Nanobody replacements at a surface of homogentisate 1,2-dioxygenase

The target is homogentisate 1,2-dioxygenase from Acetobacteraceae, possibly a single domain of it: MARVKQFLRLTALFACAGFYPVGTGWAAEHTAQCTQHPAPALPPALAPWTSPTPVSAATQPDGLNVALLTVGKAAQVTLHPTTDIQYSVRPEAPGGKVSSGGLLAFDTPDAGTYRVMLSGRAWLDVIAQGKVTDSTHHQHGPACSGIGKMVDFTLPAGRQTIQISGSGTPTLEVMVIKVQ

The starting binder is a nanobody of 126 residues: QVQLQESGGGLVQAGGSLRLSCAASERLSIGSAMGWFRQGPGKEREFAAAIDFLFGMTYYADSVKGRFTISRDNDKNTVYLQMNSLKPDDTAVYYCAANRKFDMDTIRERDKYDYWGQGTQVTVSS

The target site includes the strand from His137 to His140, the loop residues Gly141 and Pro142 just beyond it, and the final strand from Ile177 to Gln180. Leu46 in a helix, Ile147 in a loop and Met150 in a strand offer nonpolar surface, while Arg115 and Asp152 bring charge. Numbering runs sequentially along each chain and follows no antibody scheme. The nanobody's three binding loops are called CDR1, CDR2 and CDR3.

Every structure and effect described here comes from computer prediction, with nothing measured in a laboratory. Each variant is made from the best design so far and compared with it, beginning with the starting design, which cannot be placed on the target with confidence.

What does Arg100Leu do in the binder's CDR3? It is predicted to boost binding. The design with Arg100 has no reliable position on the target, whereas the variant docks with a hydrogen bond from the backbone of Leu100 to target Gln180. That bond needs no particular side chain, so the gain may come from removing the long, positively charged arginine. The replacement is carried forward.

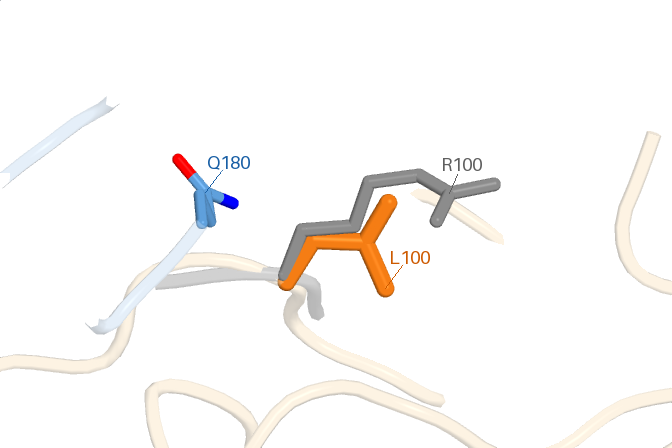
Arg100Leu beside target Gln180, with the old side chain in gray, the new one in orange and the target in blue. Each close-up shows one of several predicted models, with close polar atoms joined by dashes; some don't hold up in repeat predictions, and the text doesn't count them.

How does Gly31Glu fare in CDR1? Predicted affinity is far lower. Binder Gly31 lightly brushes target Val179, and with glutamate there the nanobody has no dependable placement. Glycine takes up little room and allows unusual backbone shapes, and either property could matter here.

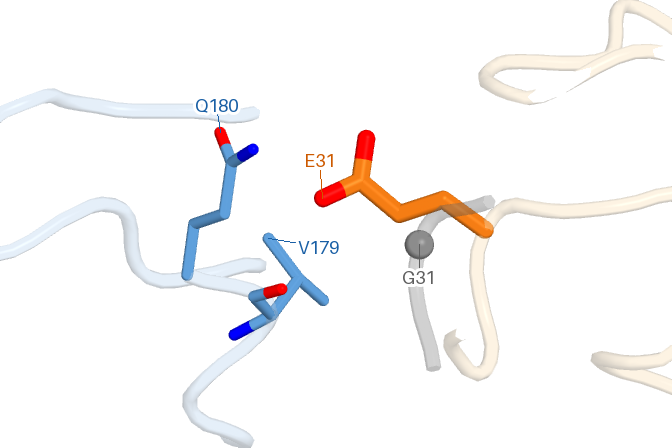
Gly31Glu with target Val179 and Gln180.

What comes of Phe102Ile in CDR3? It is computed to be strongly unfavorable. Binder Phe102 only grazes target Arg115 and Gln139, yet the isoleucine variant yields no convincing complex. Such faint contacts do not explain so large a loss.

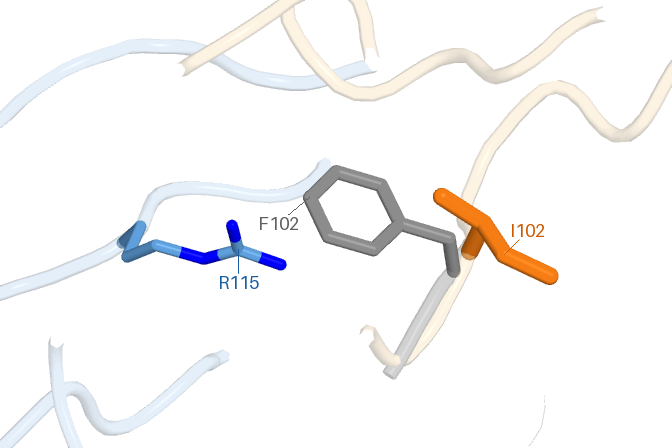
Phe102Ile next to target Arg115.

What is the effect of Phe55Tyr in CDR2? It is expected to hurt a great deal. Binder Phe55 rests against target Leu46, Pro142, Ile147 and Met150, while the tyrosine variant cannot be positioned reliably. Tyrosine adds only a hydroxyl group, which suggests that this nonpolar patch lacks either the room or a hydrogen-bonding partner for it.

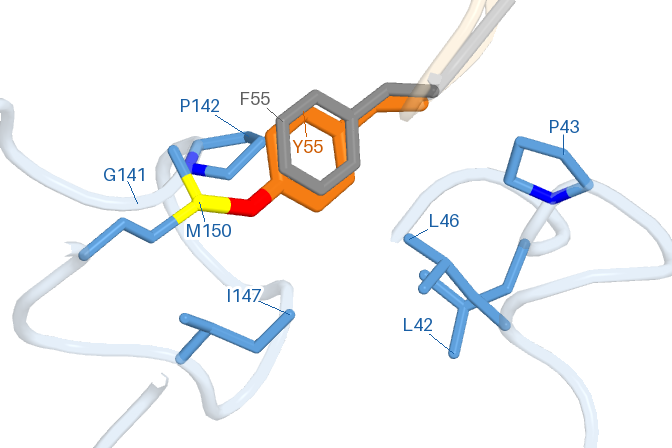
Phe55Tyr among target residues including Leu46, Pro142, Ile147 and Met150.

Where does Leu100Asp in CDR3 leave the design? Predicted affinity is essentially unchanged. Binder Asp100 makes the same backbone hydrogen bond to target Gln180 that leucine does. Since a nonpolar side chain and an acidic one serve about equally, leucine itself probably contributes little. The best design so far keeps Leu100.

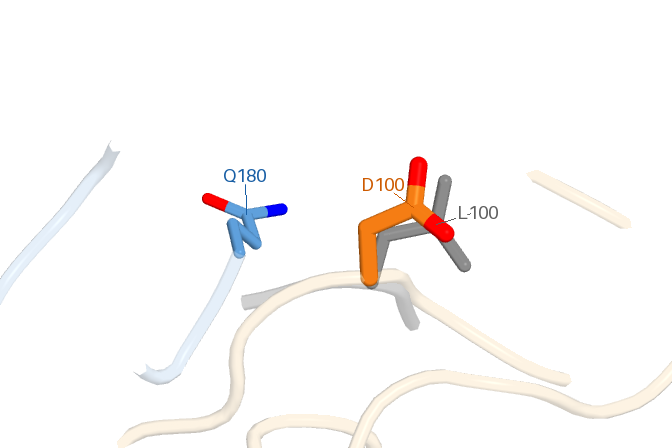
Leu100Asp beside target Gln180.

What happens with Phe102Leu in CDR3? It is predicted to diminish binding. The light contact of binder Phe102 with target Arg115 and Gln139 gives way to an uncertain docking. Leucine costs less than isoleucine, but neither stands in for phenylalanine. The aromatic ring may help shape the loop, although the contacts do not show this.

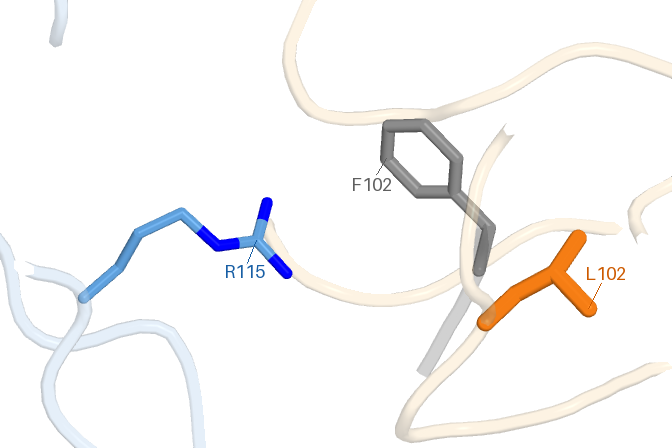
Phe102Leu next to target Arg115.

How does the design respond to Gly31Thr in CDR1? The predicted effect is strongly negative. With glycine the binder lies just within reach of target Val179, and with threonine no trustworthy arrangement emerges. Threonine is neutral, so negative charge alone is unlikely to account for the losses at this position.

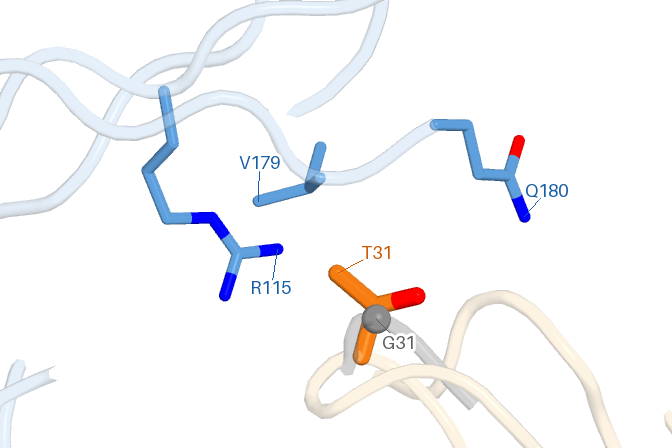
Gly31Thr with target Arg115, Val179 and Gln180.

What about Ser29Phe, also in CDR1? It is computed to be unfavorable. Binder Ser29 forms a hydrogen bond to the backbone of target Val179, and the variant has no well-defined place on the target. Phenylalanine removes the hydroxyl and adds a bulky ring, either of which could disturb a close approach to the strand.

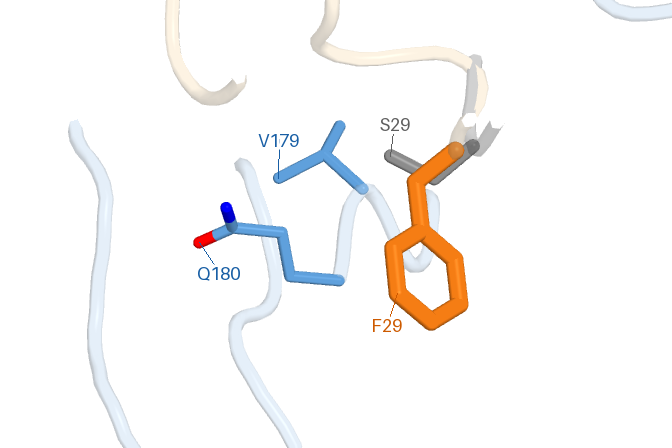
Ser29Phe near target Val179 and Gln180.

What does Met57Lys do in CDR2? It is predicted to diminish binding sharply. Binder Met57 lies against target Pro142, whereas the lysine variant is not docked with any certainty. Both side chains are long and flexible, but lysine ends in a charge, which is probably a poor match for the nonpolar proline ring.

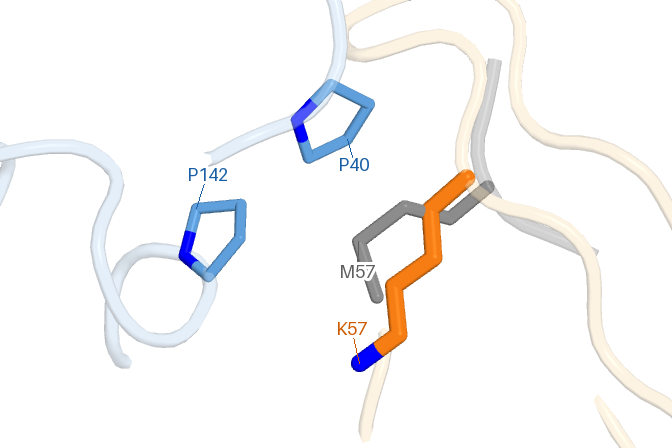
Met57Lys with target Pro40 and Pro142.

How does Leu54Val in CDR2 compare? Predicted affinity is much lower. Binder Leu54 nestles against target Leu46 and Arg115, and valine leaves the complex unresolved. Valine is also nonpolar, but it is shorter and branches closer to the backbone, so reach and shape appear to matter here.

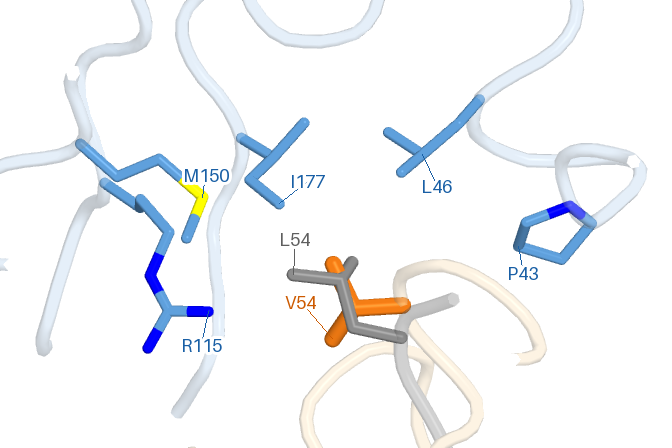
Leu54Val among target Pro43, Leu46, Arg115, Met150 and Ile177.

What follows from Asp103Arg in CDR3? It is expected to hurt severely. Binder Asp103 hydrogen-bonds to target His137 and sits against both His137 and Gln139, while the arginine variant has no credible placement. A short hydrogen-bond acceptor becomes a long donor of opposite charge, which probably cannot keep the same fit to this polar strand.

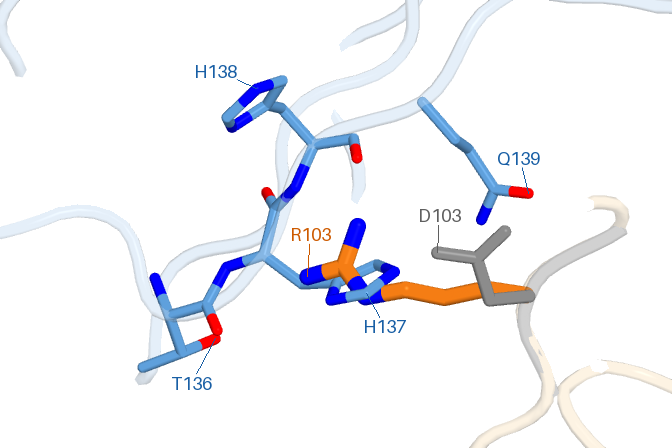
Asp103Arg, with the variant laid onto the earlier design's pose, beside target Thr136, His137, His138 and Gln139.

What is the result of Gly31Lys in CDR1? It is computed to be highly unfavorable. Glycine's glancing contact with target Val179 is replaced by an uncertain position for the whole nanobody. Acidic, neutral and basic side chains all fare badly, which points to a limit on space or backbone shape.

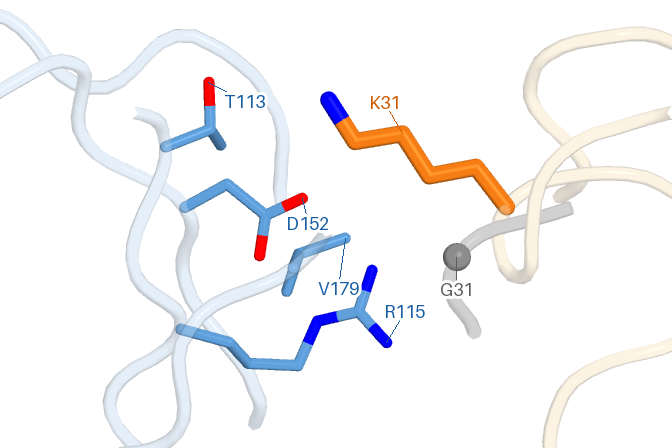
Gly31Lys with target Thr113, Arg115, Asp152 and Val179.

How does Lys101Leu fare in CDR3? It is predicted to boost binding greatly. Binder Lys101 hydrogen-bonds to target Thr136 and leans on Asp152, whereas leucine settles against target Thr113, Val179 and Gln180. Elsewhere, binder Gly31 gains a hydrogen bond between its own backbone and that of target Val179. A plausible reading is that leucine covers nonpolar surface on the final strand and helps seat CDR1 against it, outweighing the polar contacts given up. The best design so far becomes Arg100Leu+Lys101Leu.

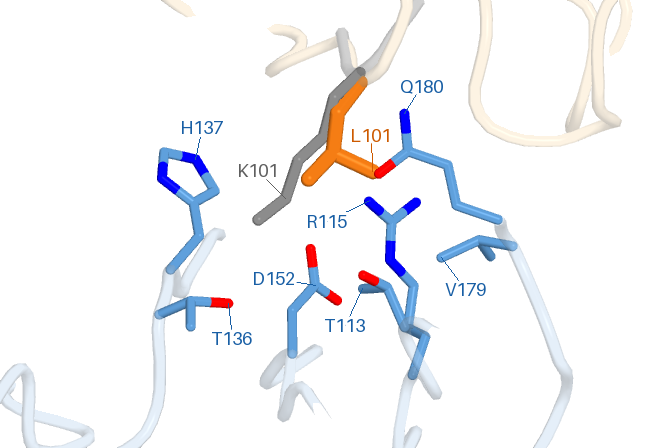
Lys101Leu with target residues including Thr113, Thr136, Asp152, Val179 and Gln180.

What does Leu101Asp do at that same position? The predicted effect is strongly negative. Leucine's packing with target Thr113, Val179 and Gln180 is traded for a salt bridge to target Arg115 and a hydrogen bond and close contact with His137. The aspartate also lies near target Asp152, which carries the same charge. Binder Met57 gains contact with target Pro40, but binder Asp103 loses its hydrogen bond to target His137. The new interactions apparently cannot repay the lost packing, the likely repulsion and the disturbance of a neighbor, so a salt bridge alone is no guarantee of improvement.

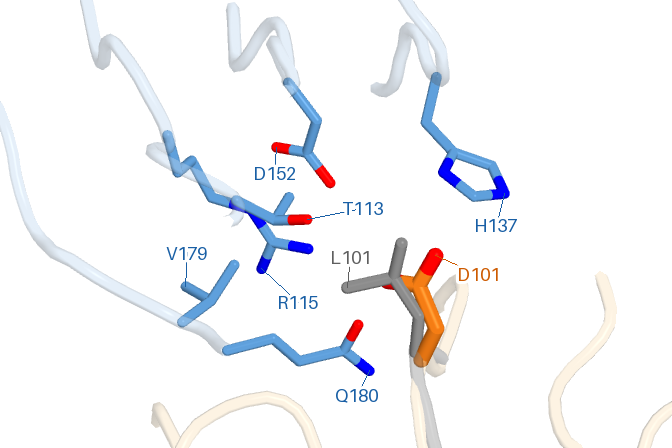
Leu101Asp with target Thr113, Arg115, His137, Asp152, Val179 and Gln180.

What comes of Gly31Asn in CDR1? Predicted affinity is far lower. In the best design so far, binder Gly31 is hydrogen-bonded to target Val179, backbone to backbone, and with asparagine no reliable complex is found. Asparagine can often adopt backbone shapes typical of glycine, so this loss hints that there is little room for a side chain.

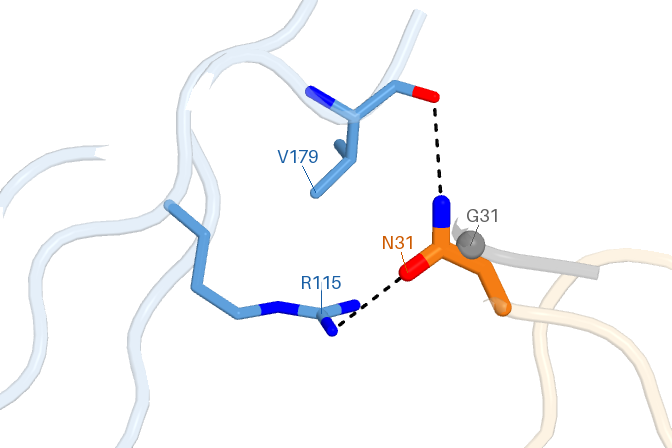
Gly31Asn near target Arg115 and Val179.

How does the design respond to Leu101Gly in CDR3? The replacement is expected to hurt considerably. Where leucine fits against target Thr113, Val179 and Gln180, glycine only skims Gln180. No charge is introduced, which supports the idea that leucine's packing is valuable in itself, although a more flexible loop could add to the loss.

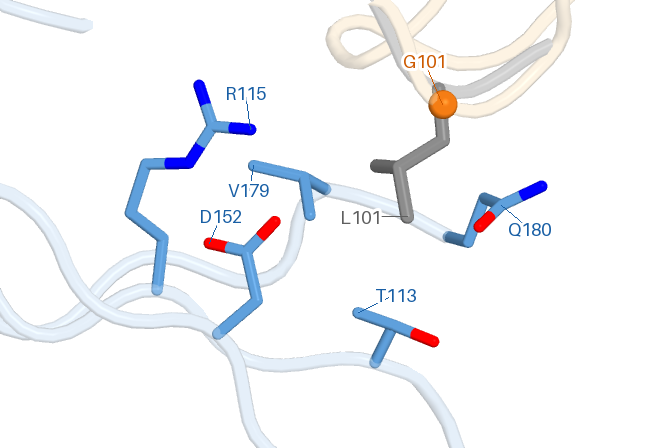
Leu101Gly with target Thr113, Arg115, Asp152, Val179 and Gln180.

What is the effect of Met104Ile in CDR3? It is computed to be favorable. Both residues make a backbone hydrogen bond to target Gln139 and lie against Gly141 and Pro142, and isoleucine also contacts target His140. Its branched, less flexible side chain may fit more snugly where the target strand runs into a loop. The replacement joins Arg100Leu+Lys101Leu in the best design so far.

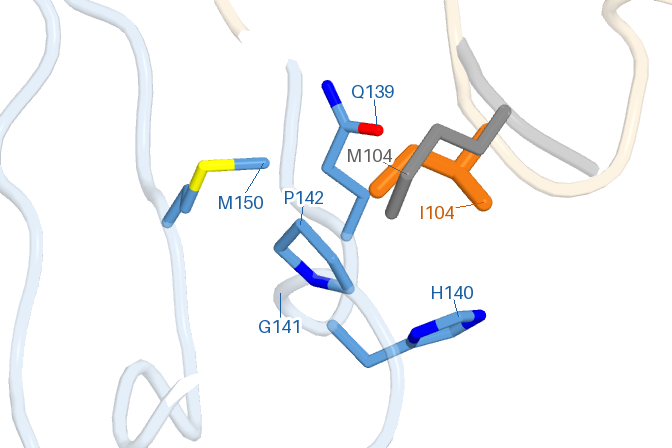
Met104Ile with target Gln139, His140, Gly141, Pro142 and Met150.

What happens with Leu100Gly in CDR3? The predicted effect is about neutral. At this stage binder Leu100 makes only slight contact with target Gln180, and glycine forms a backbone hydrogen bond to that residue. Removing the whole side chain has no evident cost, which suggests that the earlier gain at this position comes from losing arginine. Leu100 stays.

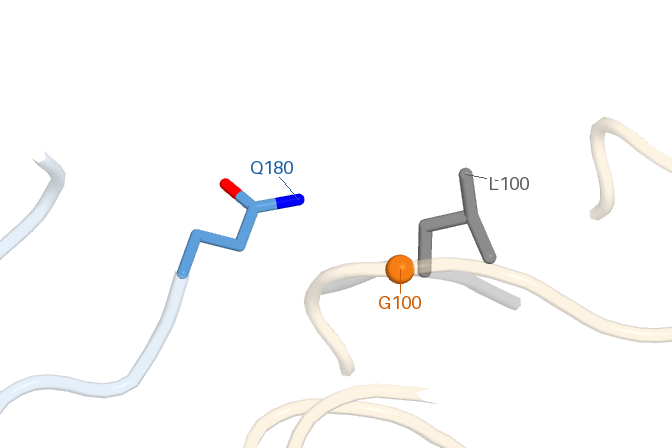
Leu100Gly beside target Gln180.

The best design overall is Arg100Leu+Lys101Leu+Met104Ile, with a confidently modelled interface and far higher predicted affinity than the starting design. Its sequence is: QVQLQESGGGLVQAGGSLRLSCAASERLSIGSAMGWFRQGPGKEREFAAAIDFLFGMTYYADSVKGRFTISRDNDKNTVYLQMNSLKPDDTAVYYCAANLLFDIDTIRERDKYDYWGQGTQVTVSS

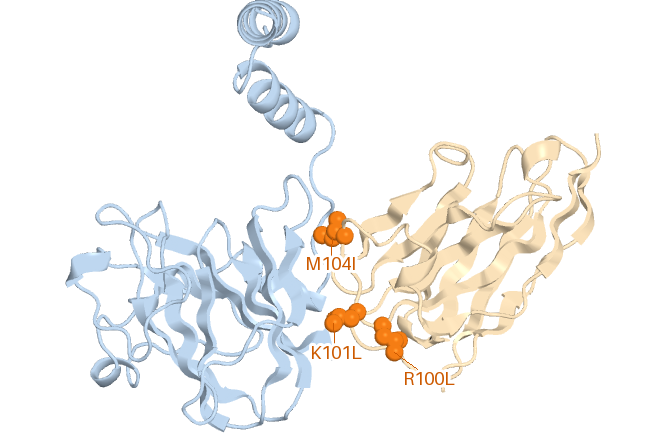
The whole final complex, with the target in pale blue, the binder in pale orange and the side chains that differ from the start as orange spheres.

What does this target want from a binder? The predictions favor well-fitted nonpolar side chains together with hydrogen bonds along the target's strands. At the final strand, binder Ser29 and Gly31 bond to the backbone of target Val179, binder Ile30 rests on that valine, and binder Leu101 covers target Val179 and Gln180. The favored choices are a small hydrogen-bonding residue at binder position 29, glycine at 31 and leucine at 101, where lysine, aspartate and glycine all fare much worse.

On the nonpolar patch, the predictions favor keeping CDR2 as it is. Binder Leu54 meets target Leu46 and Ile177, binder Phe55 meets target Leu46, Pro142, Ile147 and Met150, and binder Met57 meets target Pro142. A shorter side chain at 54, an added hydroxyl at 55 and a positive charge at 57 each carry a large predicted cost.

Along target His137 to Pro142, CDR3 supplies both hydrogen bonds and packing. The backbones of binder Phe102 and Ile104 bond to target Gln139, binder Asp103 bonds to target His137, and binder Asp105, which no variant tests, bonds to target His140. The predictions favor phenylalanine over leucine or isoleucine at 102, aspartate over arginine at 103, and isoleucine over methionine at 104. Binder position 100 is the tolerant one: leucine, aspartate and glycine are computed to serve about equally, and arginine is the residue to avoid.